Engineer: The target is a PTS EIIA type-2 domain-containing protein from Sneathia: MDKLSSYLSLDLIKLHLNANTKEEMLKEMALLVKDKVTNFDKFYEALLDRESAGSTAMENGLCIPHTRNSYVKEFCIAVGTKEEGIDCSSIDGKKSTVFFLIISNDKTKLEHLDALVKISRVVNDEIATMVLSSTKSKEGFIELIKKLELR

The starting antibody Fv, with heavy (HC) and light (LC) chains each numbered sequentially, is: VH: QVQLVQSGAEVKKPGASVKVSCKASGYTFTYYSINWVRQATGQGLEWMGWMYPNRGYTGYAQKFQGRVTMTRNTSISTAYMELSSLRSEDTAVYYCARGLTQFFPEFAFFMDVWGQGTTVTVSS VL: QSVLTQPPSVSAAPGQKVTISCSGSSSNIAGFDVYWYQQLPGTAPKLLIYSDDIRASGIPDRFSGSKSGTSATLGITGLQTGDEADYYCGTADSSSNTGLVFGGGTKLTVL

Backbone model:
């Protein structure tokens, strides 16, 4: 059984996002994975369409933007943090501080579902998002994920 | 093993209320949603709503707004569905089913574990 | 009243193949993943297919799902008498605030 940490790559982690709005966050996160897609503009349009169908901002500061479409070359997860938070219209009204972008295609539907489930279980309370959003290094972020996986 | 066990059959008069329980075991109750689905005799499945145990968030089908309340007691891993102002048309088997959160509408219908069903009869 | 239309019944002999259709619209099947449930007589529904074409755990590969446009299809090959059941499709529906709809169900008879 794969761990959440096994899906993460240091080059797809960006601490301290520049974004201040949800749309800026989606764009900044999408740019992290631009080399994993064949048509960035079409990919980004699909990401926006998915988010408009229902916010991916969960409670406790976790946000999991995601899309599955034919412009994605391979499954991957990108990570962003913003300690100050971004208003993403979450169900509990709190700003989002930890962001996991999941991208996939029709050949990687199982990885996509597995990632959603693992992220929501591993990052499942305010303490988890607080410590993750305060991380000072990408390596530190992954080590915290490994620790959270064990609980 | 992952399991949902529901309370026993109920017979009610029109205008009364019924409260069905659904006890979860074999998994972390607060990590999954609970859906309620009913089925009148000889009829299809009808989704009533969902409840997310962690904070008690709910979403109800429009047809049941104002008559249904879905709750839980996390200390005993039990979900509840209460339906008020019962009518003969509410005679049905009521199921609870484990699902993913409604935050992911593309997976909202992922209901992998179902309770055995609770027959509610509303006699005139 | 269901916004997803299924044939009320289908039948085929043991060993044959059957398909069950589920017709919807741009507000549901075209935009959201389709799920299929099997309900054996006197039992609770059981998840067969999720995300249009992925079999649930323990479901044999003779069950398959597919989607094209506003229509989805459940395929069953190598029919067995134990496959006799009611089959329901389900998906989210953006035209309603509730978000979830089942099809009307299809009774499969294995002759």
């Amino acid at each position: 059984m794969d761990k959440l940490s096994s899906y993460l790559s240091l080059d797809l982690i960006k601490l301290h996002l520049n974004a201040n709005t949800k749309e800026e966050m989606l764009k900044e996160m999408a740019l992290l994975v631009k080399d994993k897609v064949t048509n960035f503009d079409k990919f980004y349009e699909a990401l926006l369409d998915r988010e408009s169908a229902g916010s991916t901002a969960m409670e406790n500061g976790l946000c999991i933007p995601h899309t599955r479409n034919s412009y994605v070359k391979e499954f991957c997860i990108a990570v962003g943090t913003k300690e100050e938070g971004i208003d993403c219209s979450s169900i509990d009204g709190k700003k989002s501080t930890v962001f996991f972008l999941i991208i996939s295609n029709d050949k990687t539907k199982l990885e996509h579902l597995d990632a959603l489930v693992k992220i929501s279980r591993v990052v499942n309370d305010e303490i988890a998002t607080m410590v993750l959003s305060s991380t000072k290094s990408k390596e530190g972020f992954i080590e915290l994920i490994k620790k959270l996986e064990l609980r | 093993q992952v399991q949902l066990v529901q309370s026993g059959a109920e017979v009610k008069k029109p205008g009364a209320s019924v409260k069905v329980s659904c006890k979860a075991s074999g998994y972390t109750f607060t990590y999954y949603s609970i859906n309620w689905v009913r089925q009148a005799t000889g009829q299809g499945l009808e989704w009533m709503g969902w409840m997310y145990p962690n904070r008690g968030y709910t979403g109800y089908a429009q047809k049941f707004q104002g008559r249904v309340t879905m709750t839980r007691n996390t200390s005993i891993s039990t979900a509840y569905m209460e339906l008020s102002s019962l009518r003969s048309e509410d005679t049905a088997v009521y199921y609870c089913a484990r699902g993913l959160t409604q935050f992911f509408p593309e997976f909202a219908f992922f209901m992998d574990v179902w309770g055995q069903g609770t027959t509610v009869t509303v006699s005139s | 009243q269901s916004v997803l239309t299924q044939p009320p019944s289908v039948s085929a002999a043991p060993g044959q193949k059957v398909t069950i259709s589920c017709s919807g619209s741009s507000s549901n099947i075209a935009g959201f993943d389709v799920y299929w449930y099997q309900q054996l007589p006197g039992t609770a529904p059981k998840l067969l297919i999720y995300s249009d074409d992925i079999r649930a755990s323990g479901i044999p590969d003779r069950f398959s799902g597919s989607k094209s446009g506003t229509s989805a299809t459940l395929g069953i090959t190598g029919l067995q008498t134990g496959d006799e059941a009611d089959y329901y499709c389900g998906t989210a529906d953006s035209s309603s605030n509730t978000g979830l709809v089942f099809g009307g169900g299809t009774k499969l008879t294995v002759l």

Analyst: Every structure and binding outcome here is a computed prediction, not a measurement.

Engineer: What does HC L100→I + HC P105→L + LC D53→G do?

Analyst: HC L100 rests against target L113 and V117, HC P105 grazes target R50 and A53, and LC D53 forms a salt bridge with target K109. Predicted affinity decreases sharply. No reliable complex emerges, and the three effects cannot be separated.

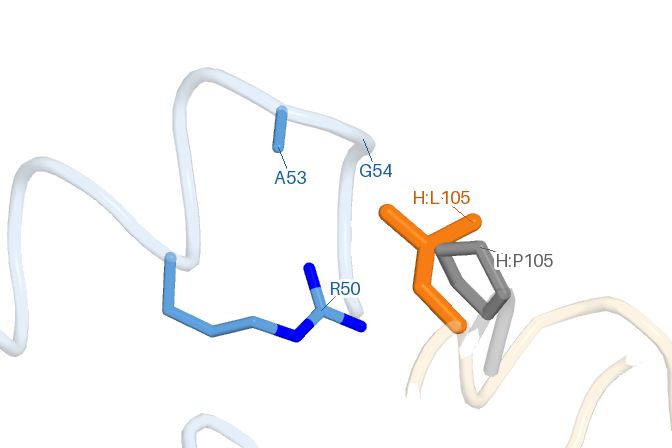
HC P105→L near target R50, A53 and G54, with the old side chain gray, the new one orange and target residues blue. The close-ups each come from a single predicted structure, whose polar contacts are dashed; only those that persist from model to model count as bonds in the text.

Engineer: And HC Y57→K + HC L100→Q + HC F110→I?

Analyst: HC Y57 hydrogen-bonds to target E59 and touches I91, while the other two meet the target's L113/V117 patch. Predicted affinity is about unchanged, so the parent sequence stays. Lysine keeps the I91 contact and isoleucine keeps L113, but glutamine only skims the patch, and hydrogen bonds to target E59 and N124 disappear.

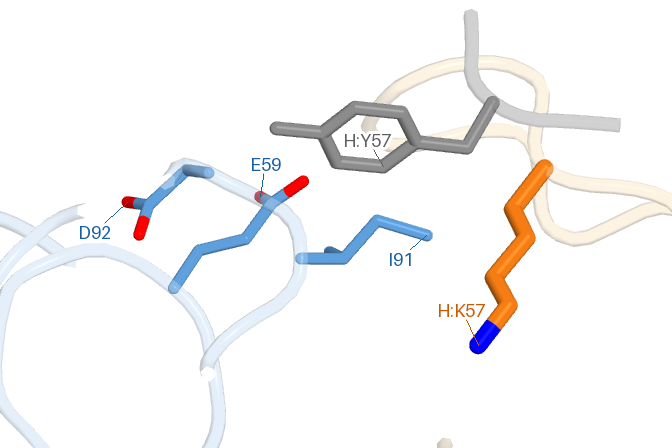
HC Y57→K beside target E59, I91 and D92.

Engineer: What about HC F107→Y + LC D33→Y?

Analyst: HC F107 lies against target H112, L113 and L116, and LC D33 pairs with target R68. This candidate is expected to be a much weaker binder, with no dependable pose. Either edit could be responsible.

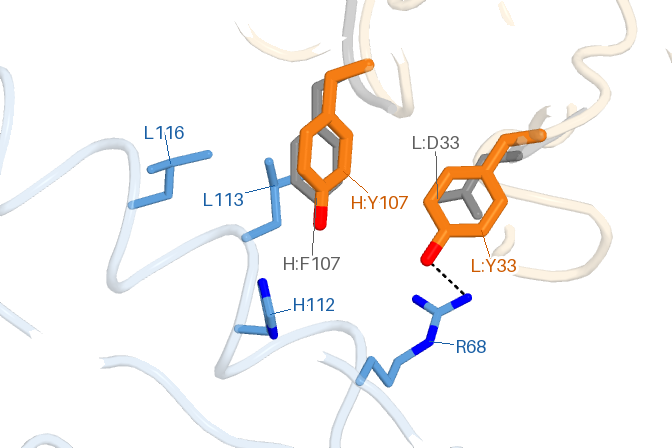
HC F107→Y + LC D33→Y with target R68, H112, L113 and L116.

Engineer: How does HC Y57→W fare?

Analyst: Replacing this CDR-H2 tyrosine, which contacts target E59 and I91, is predicted to impair binding. Tryptophan touches target I91 and D92 but loses the E59 hydrogen bond. The lysine candidate also loses it without a net cost, so bulk may matter here.

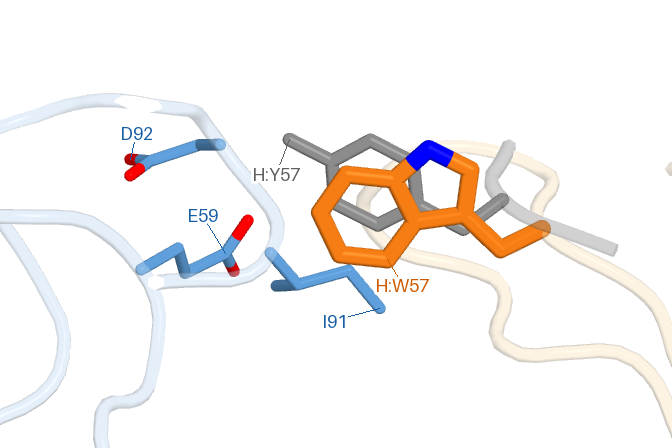
HC Y57→W near target E59, I91 and D92.

Engineer: And HC P105→W + LC D33→W?

Analyst: The proline lightly contacts target R50 and A53, and the aspartate bridges to target R68. The pair is expected to hurt badly. Two large rings may be hard to accommodate, though the pose is too uncertain to tell.

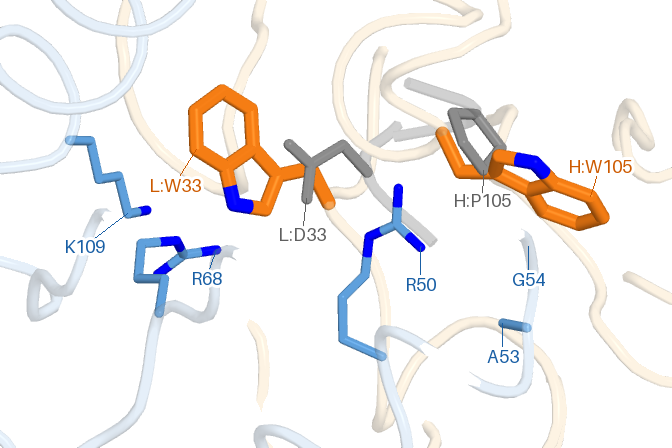
HC P105→W + LC D33→W among target R50, A53, R68 and K109.

Engineer: What happens with HC F103→M + LC D33→W?

Analyst: HC F103 covers target M58 and I91, and LC D33 pairs with target R68. Predicted affinity decreases. Methionine retains only I91, while tryptophan trades the salt bridge for packing against target R68, H112 and L113, and LC D52 picks up R68. Since this complex holds together, HC P105→W probably contributes to the previous candidate's larger drop.

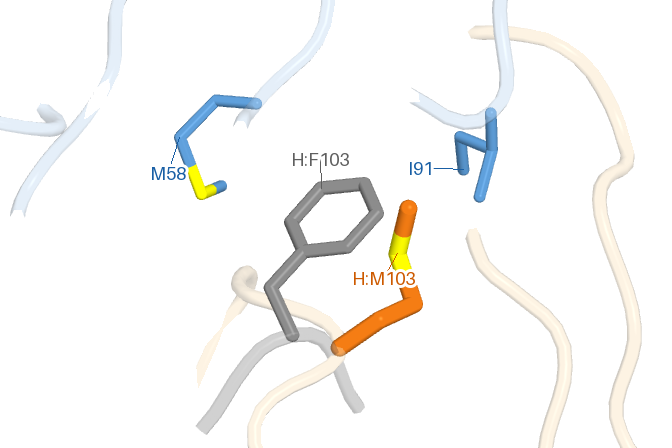
HC F103→M beside target M58 and I91.

Engineer: How about HC Y57→R + HC E106→Y?

Analyst: HC Y57 meets target E59 and I91. HC E106, in CDR-H3, makes a salt bridge to target R50 and a hydrogen bond to H66. These edits are predicted to impair binding severely, leaving no credible placement. Removing R50's charge partner is a plausible cause.

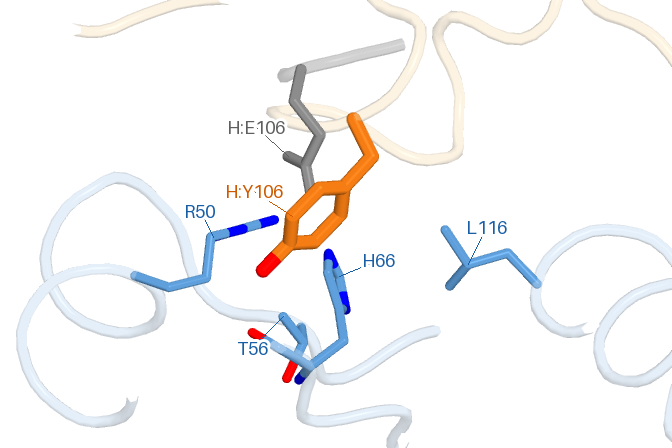
HC E106→Y, laid onto the parent sequence's pose, near target R50, T56, H66 and L116.

Engineer: And HC R55→H + LC D53→I?

Analyst: HC R55 touches target E59 but sits near the similarly charged target K94, and LC D53 pairs with target K109. A far weaker binder is expected, and its contacts cannot be trusted. Losing the salt bridge may outweigh any relief from repulsion.

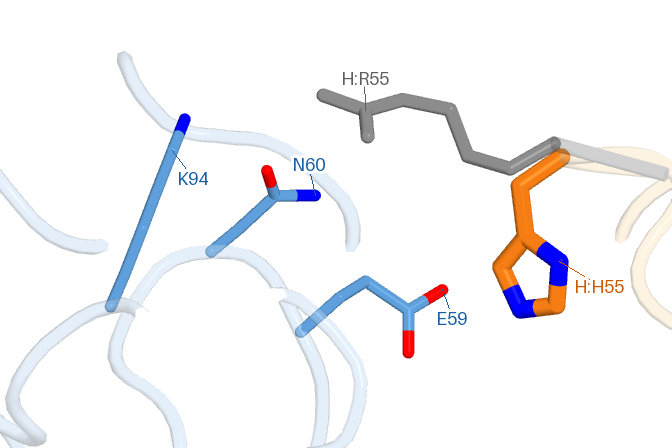
HC R55→H near target E59, N60 and K94.

Engineer: What follows from HC N54→G + LC D33→S?

Analyst: The asparagine hydrogen-bonds to target E59, and the aspartate offsets target R68's charge. Predicted affinity decreases steeply, with no settled pose. Both edits remove polar contacts, so either could contribute.

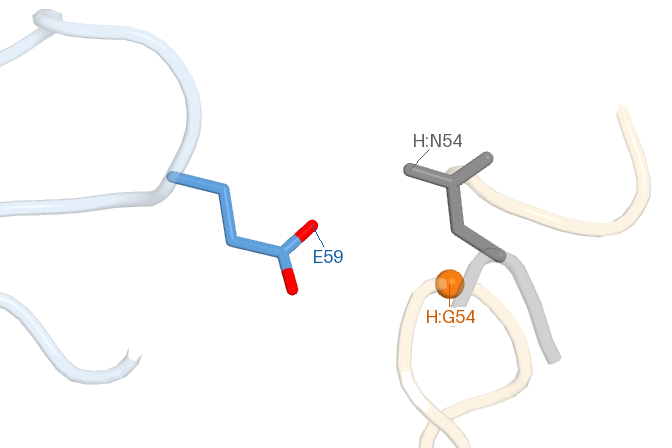
HC N54→G beside target E59.

Engineer: What about HC Y32→L + HC Y57→I + HC F104→N?

Analyst: HC Y32 packs against and hydrogen-bonds to target R121, HC Y57 meets target E59 and I91, and HC F104 nestles among target M58, I64, H66 and L116. The combination is expected to hurt greatly. The complex is unresolved, perhaps because three aromatic contacts go at once.

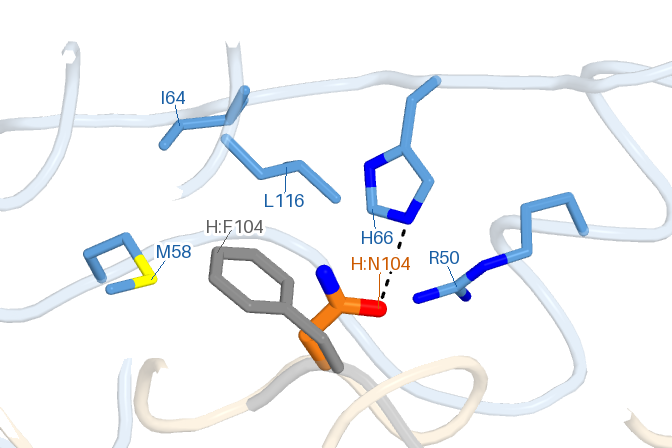
HC F104→N among target M58, I64, H66 and L116.

Engineer: And HC Y52→D + HC E106→Y?

Analyst: HC Y52 just reaches target E59, while HC E106 holds target R50 and H66. This is expected to be a much weaker binder, without a reliable pose. Beyond the missing salt bridge, the new aspartate might repel E59.

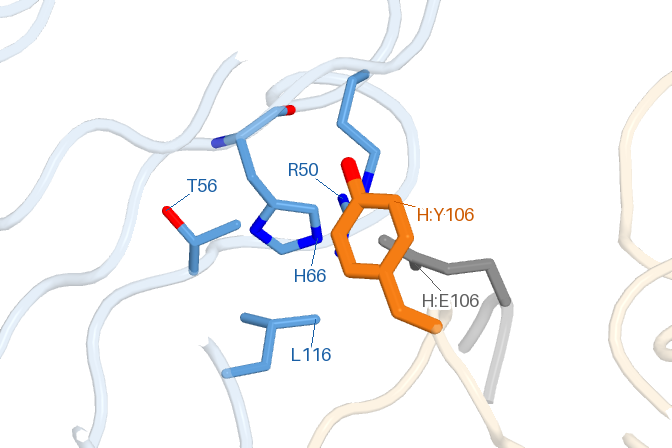
HC E106→Y, overlaid on the parent sequence's pose, with target R50, T56, H66 and L116.

Engineer: What does HC F107→Y do alone?

Analyst: The phenylalanine sits on the target helix bearing H112, L113 and L116. Predicted affinity increases, and this candidate becomes the parent sequence. Tyrosine keeps that packing and adds a hydrogen bond to H112, which likely explains the gain despite lost bonds to target N124 and E59. That casts suspicion on LC D33→Y in the earlier pairing.

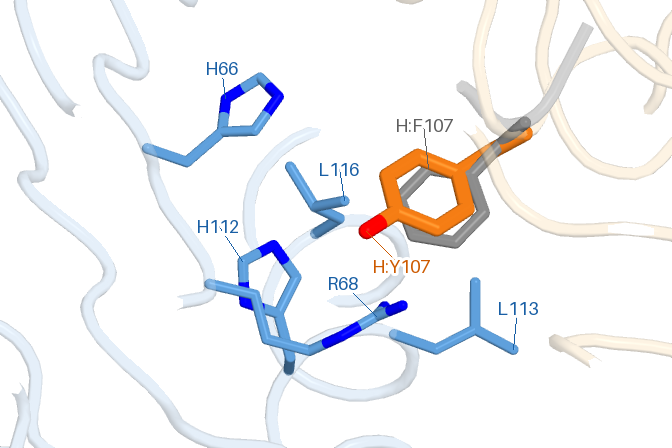
HC F107→Y near target H66, H112, L113 and L116.

Engineer: How does HC Y31→D + HC R55→K + HC Y107→E compare?

Analyst: The old residues touch target R121, E59 and the H112 helix, respectively. The edits are predicted to impair binding. Aspartate still contacts R121, but lysine only brushes E59 and glutamate scarcely reaches target L116. Replacing a ring with a charge on that largely hydrophobic surface is probably costly.

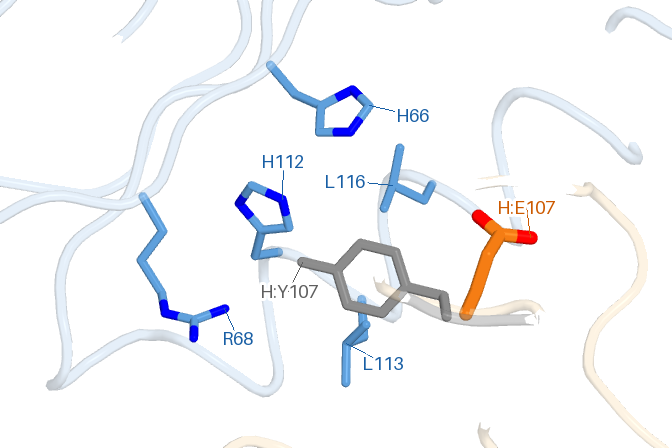
HC Y107→E near target H66, H112, L113 and L116.

Engineer: And HC E106→Y + LC D52→E + LC D53→I?

Analyst: HC E106 engages target R50 and H66, and both LC aspartates bridge to target K109. Predicted affinity decreases drastically, and no convincing complex forms. Every candidate replacing HC E106 or LC D53 so far fares this way, although neither position is changed alone.

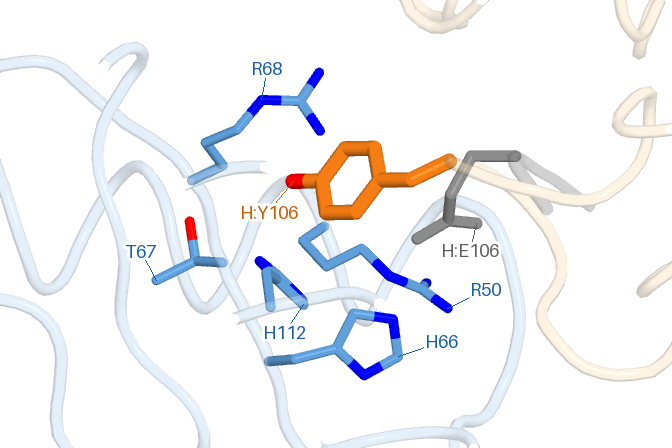
HC E106→Y among target R50, H66, R68 and H112.

Engineer: What about HC Y31→D + HC Y52→N + HC R55→S?

Analyst: HC Y31 leans on target R121, HC Y52 has no consistent contact, and HC R55 touches target E59. This candidate is expected to be a stronger binder and becomes the parent sequence. Asparagine and serine both hydrogen-bond to E59, and aspartate adds a backbone hydrogen bond with R121. HC N54 gains one to target N124's backbone, while LC D52 loses target K109. Short polar side chains seem to suit E59, but no single edit can take the credit.

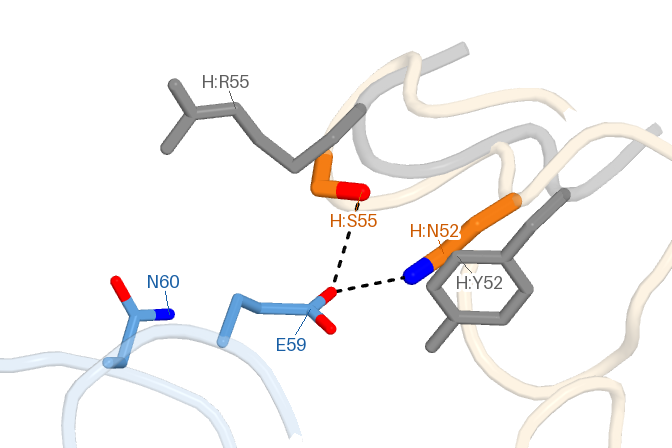
HC Y52→N + HC R55→S beside target E59 and N60.

Engineer: What does LC D33→Y do alone?

Analyst: The aspartate still pairs with target R68. Replacing it is expected to hurt severely, leaving the pose undetermined. Candidates with tyrosine, serine or tryptophan here all fall behind, suggesting that the negative charge matters.

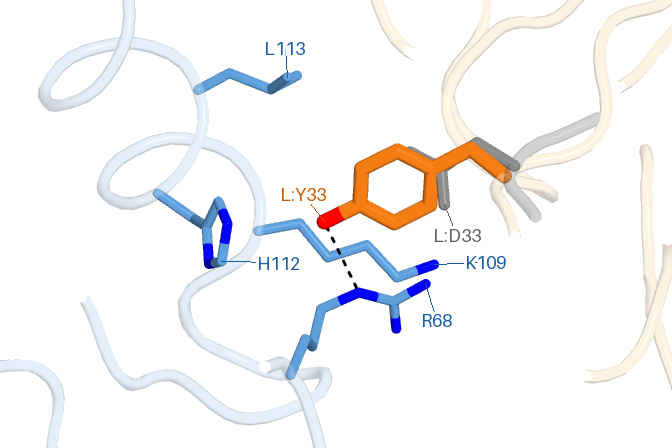
LC D33→Y near target R68, K109, H112 and L113.

Engineer: And HC F104→V + LC G31→R?

Analyst: HC F104 contacts target T56, M58, I64, H66 and L116, while LC G31 has no stable partner. The pair is predicted to improve binding and is carried forward. Valine keeps only M58, but arginine bridges to target D49 and, along with LC F32, rests against target A53. These CDR-L1 contacts may outweigh the lost packing, though neither edit is isolated.

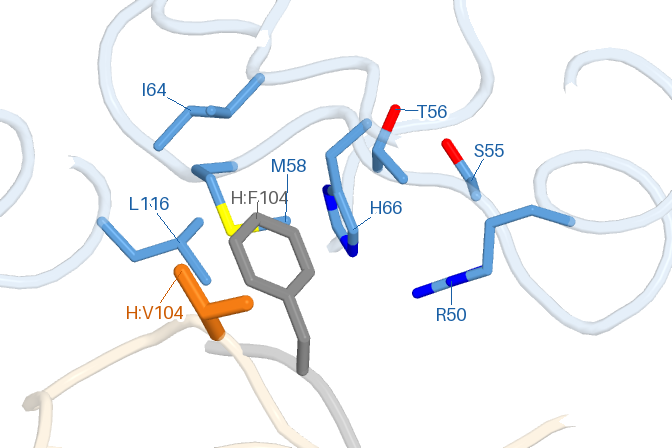
HC F104→V among target T56, M58, I64, H66 and L116.

Engineer: Which candidate is best overall?

Analyst: The one carrying HC Y31→D + HC Y52→N + HC R55→S + HC F104→V + HC F107→Y + LC G31→R, which is expected to be a far stronger binder than the start: VH: QVQLVQSGAEVKKPGASVKVSCKASGYTFTDYSINWVRQATGQGLEWMGWMNPNSGYTGYAQKFQGRVTMTRNTSISTAYMELSSLRSEDTAVYYCARGLTQFVPEYAFFMDVWGQGTTVTVSS VL: QSVLTQPPSVSAAPGQKVTISCSGSSSNIARFDVYWYQQLPGTAPKLLIYSDDIRASGIPDRFSGSKSGTSATLGITGLQTGDEADYYCGTADSSSNTGLVFGGGTKLTVL

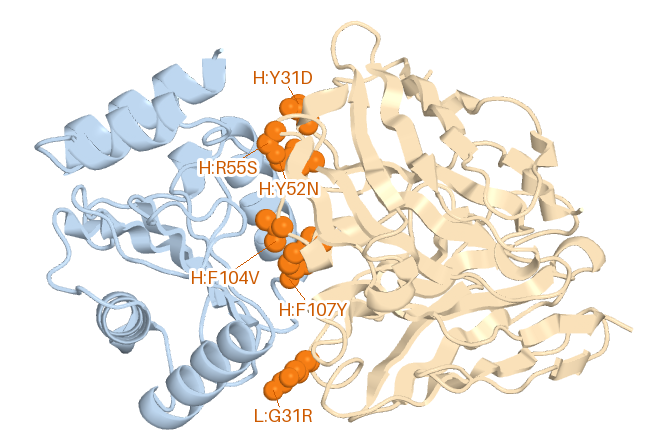
The final complex, with the target pale blue, the binder pale orange and side chains that differ from the start as orange spheres.

Engineer: What does this target want from a binder?

Analyst: The predictions favor acidic side chains facing its basic ones: LC D33 at target R68 most clearly, and probably HC E106 at target R50 and LC D53 at target K109. On the target's H112 helix they favor tyrosine at HC 107, which combines ring packing with a hydrogen bond. HC Y32 holds target R121, HC F103 covers target M58, and HC Y57 lies against target I91.

Combined edits also support short hydrogen-bond donors at HC 52 and 55 for target E59, and arginine at LC 31 for target D49, alongside which valine suffices at HC 104. The predictions argue against replacing the three key acids with neutral residues or placing tryptophan at HC 57 and, less certainly, against bulk at HC 105 or a negative charge at HC 107.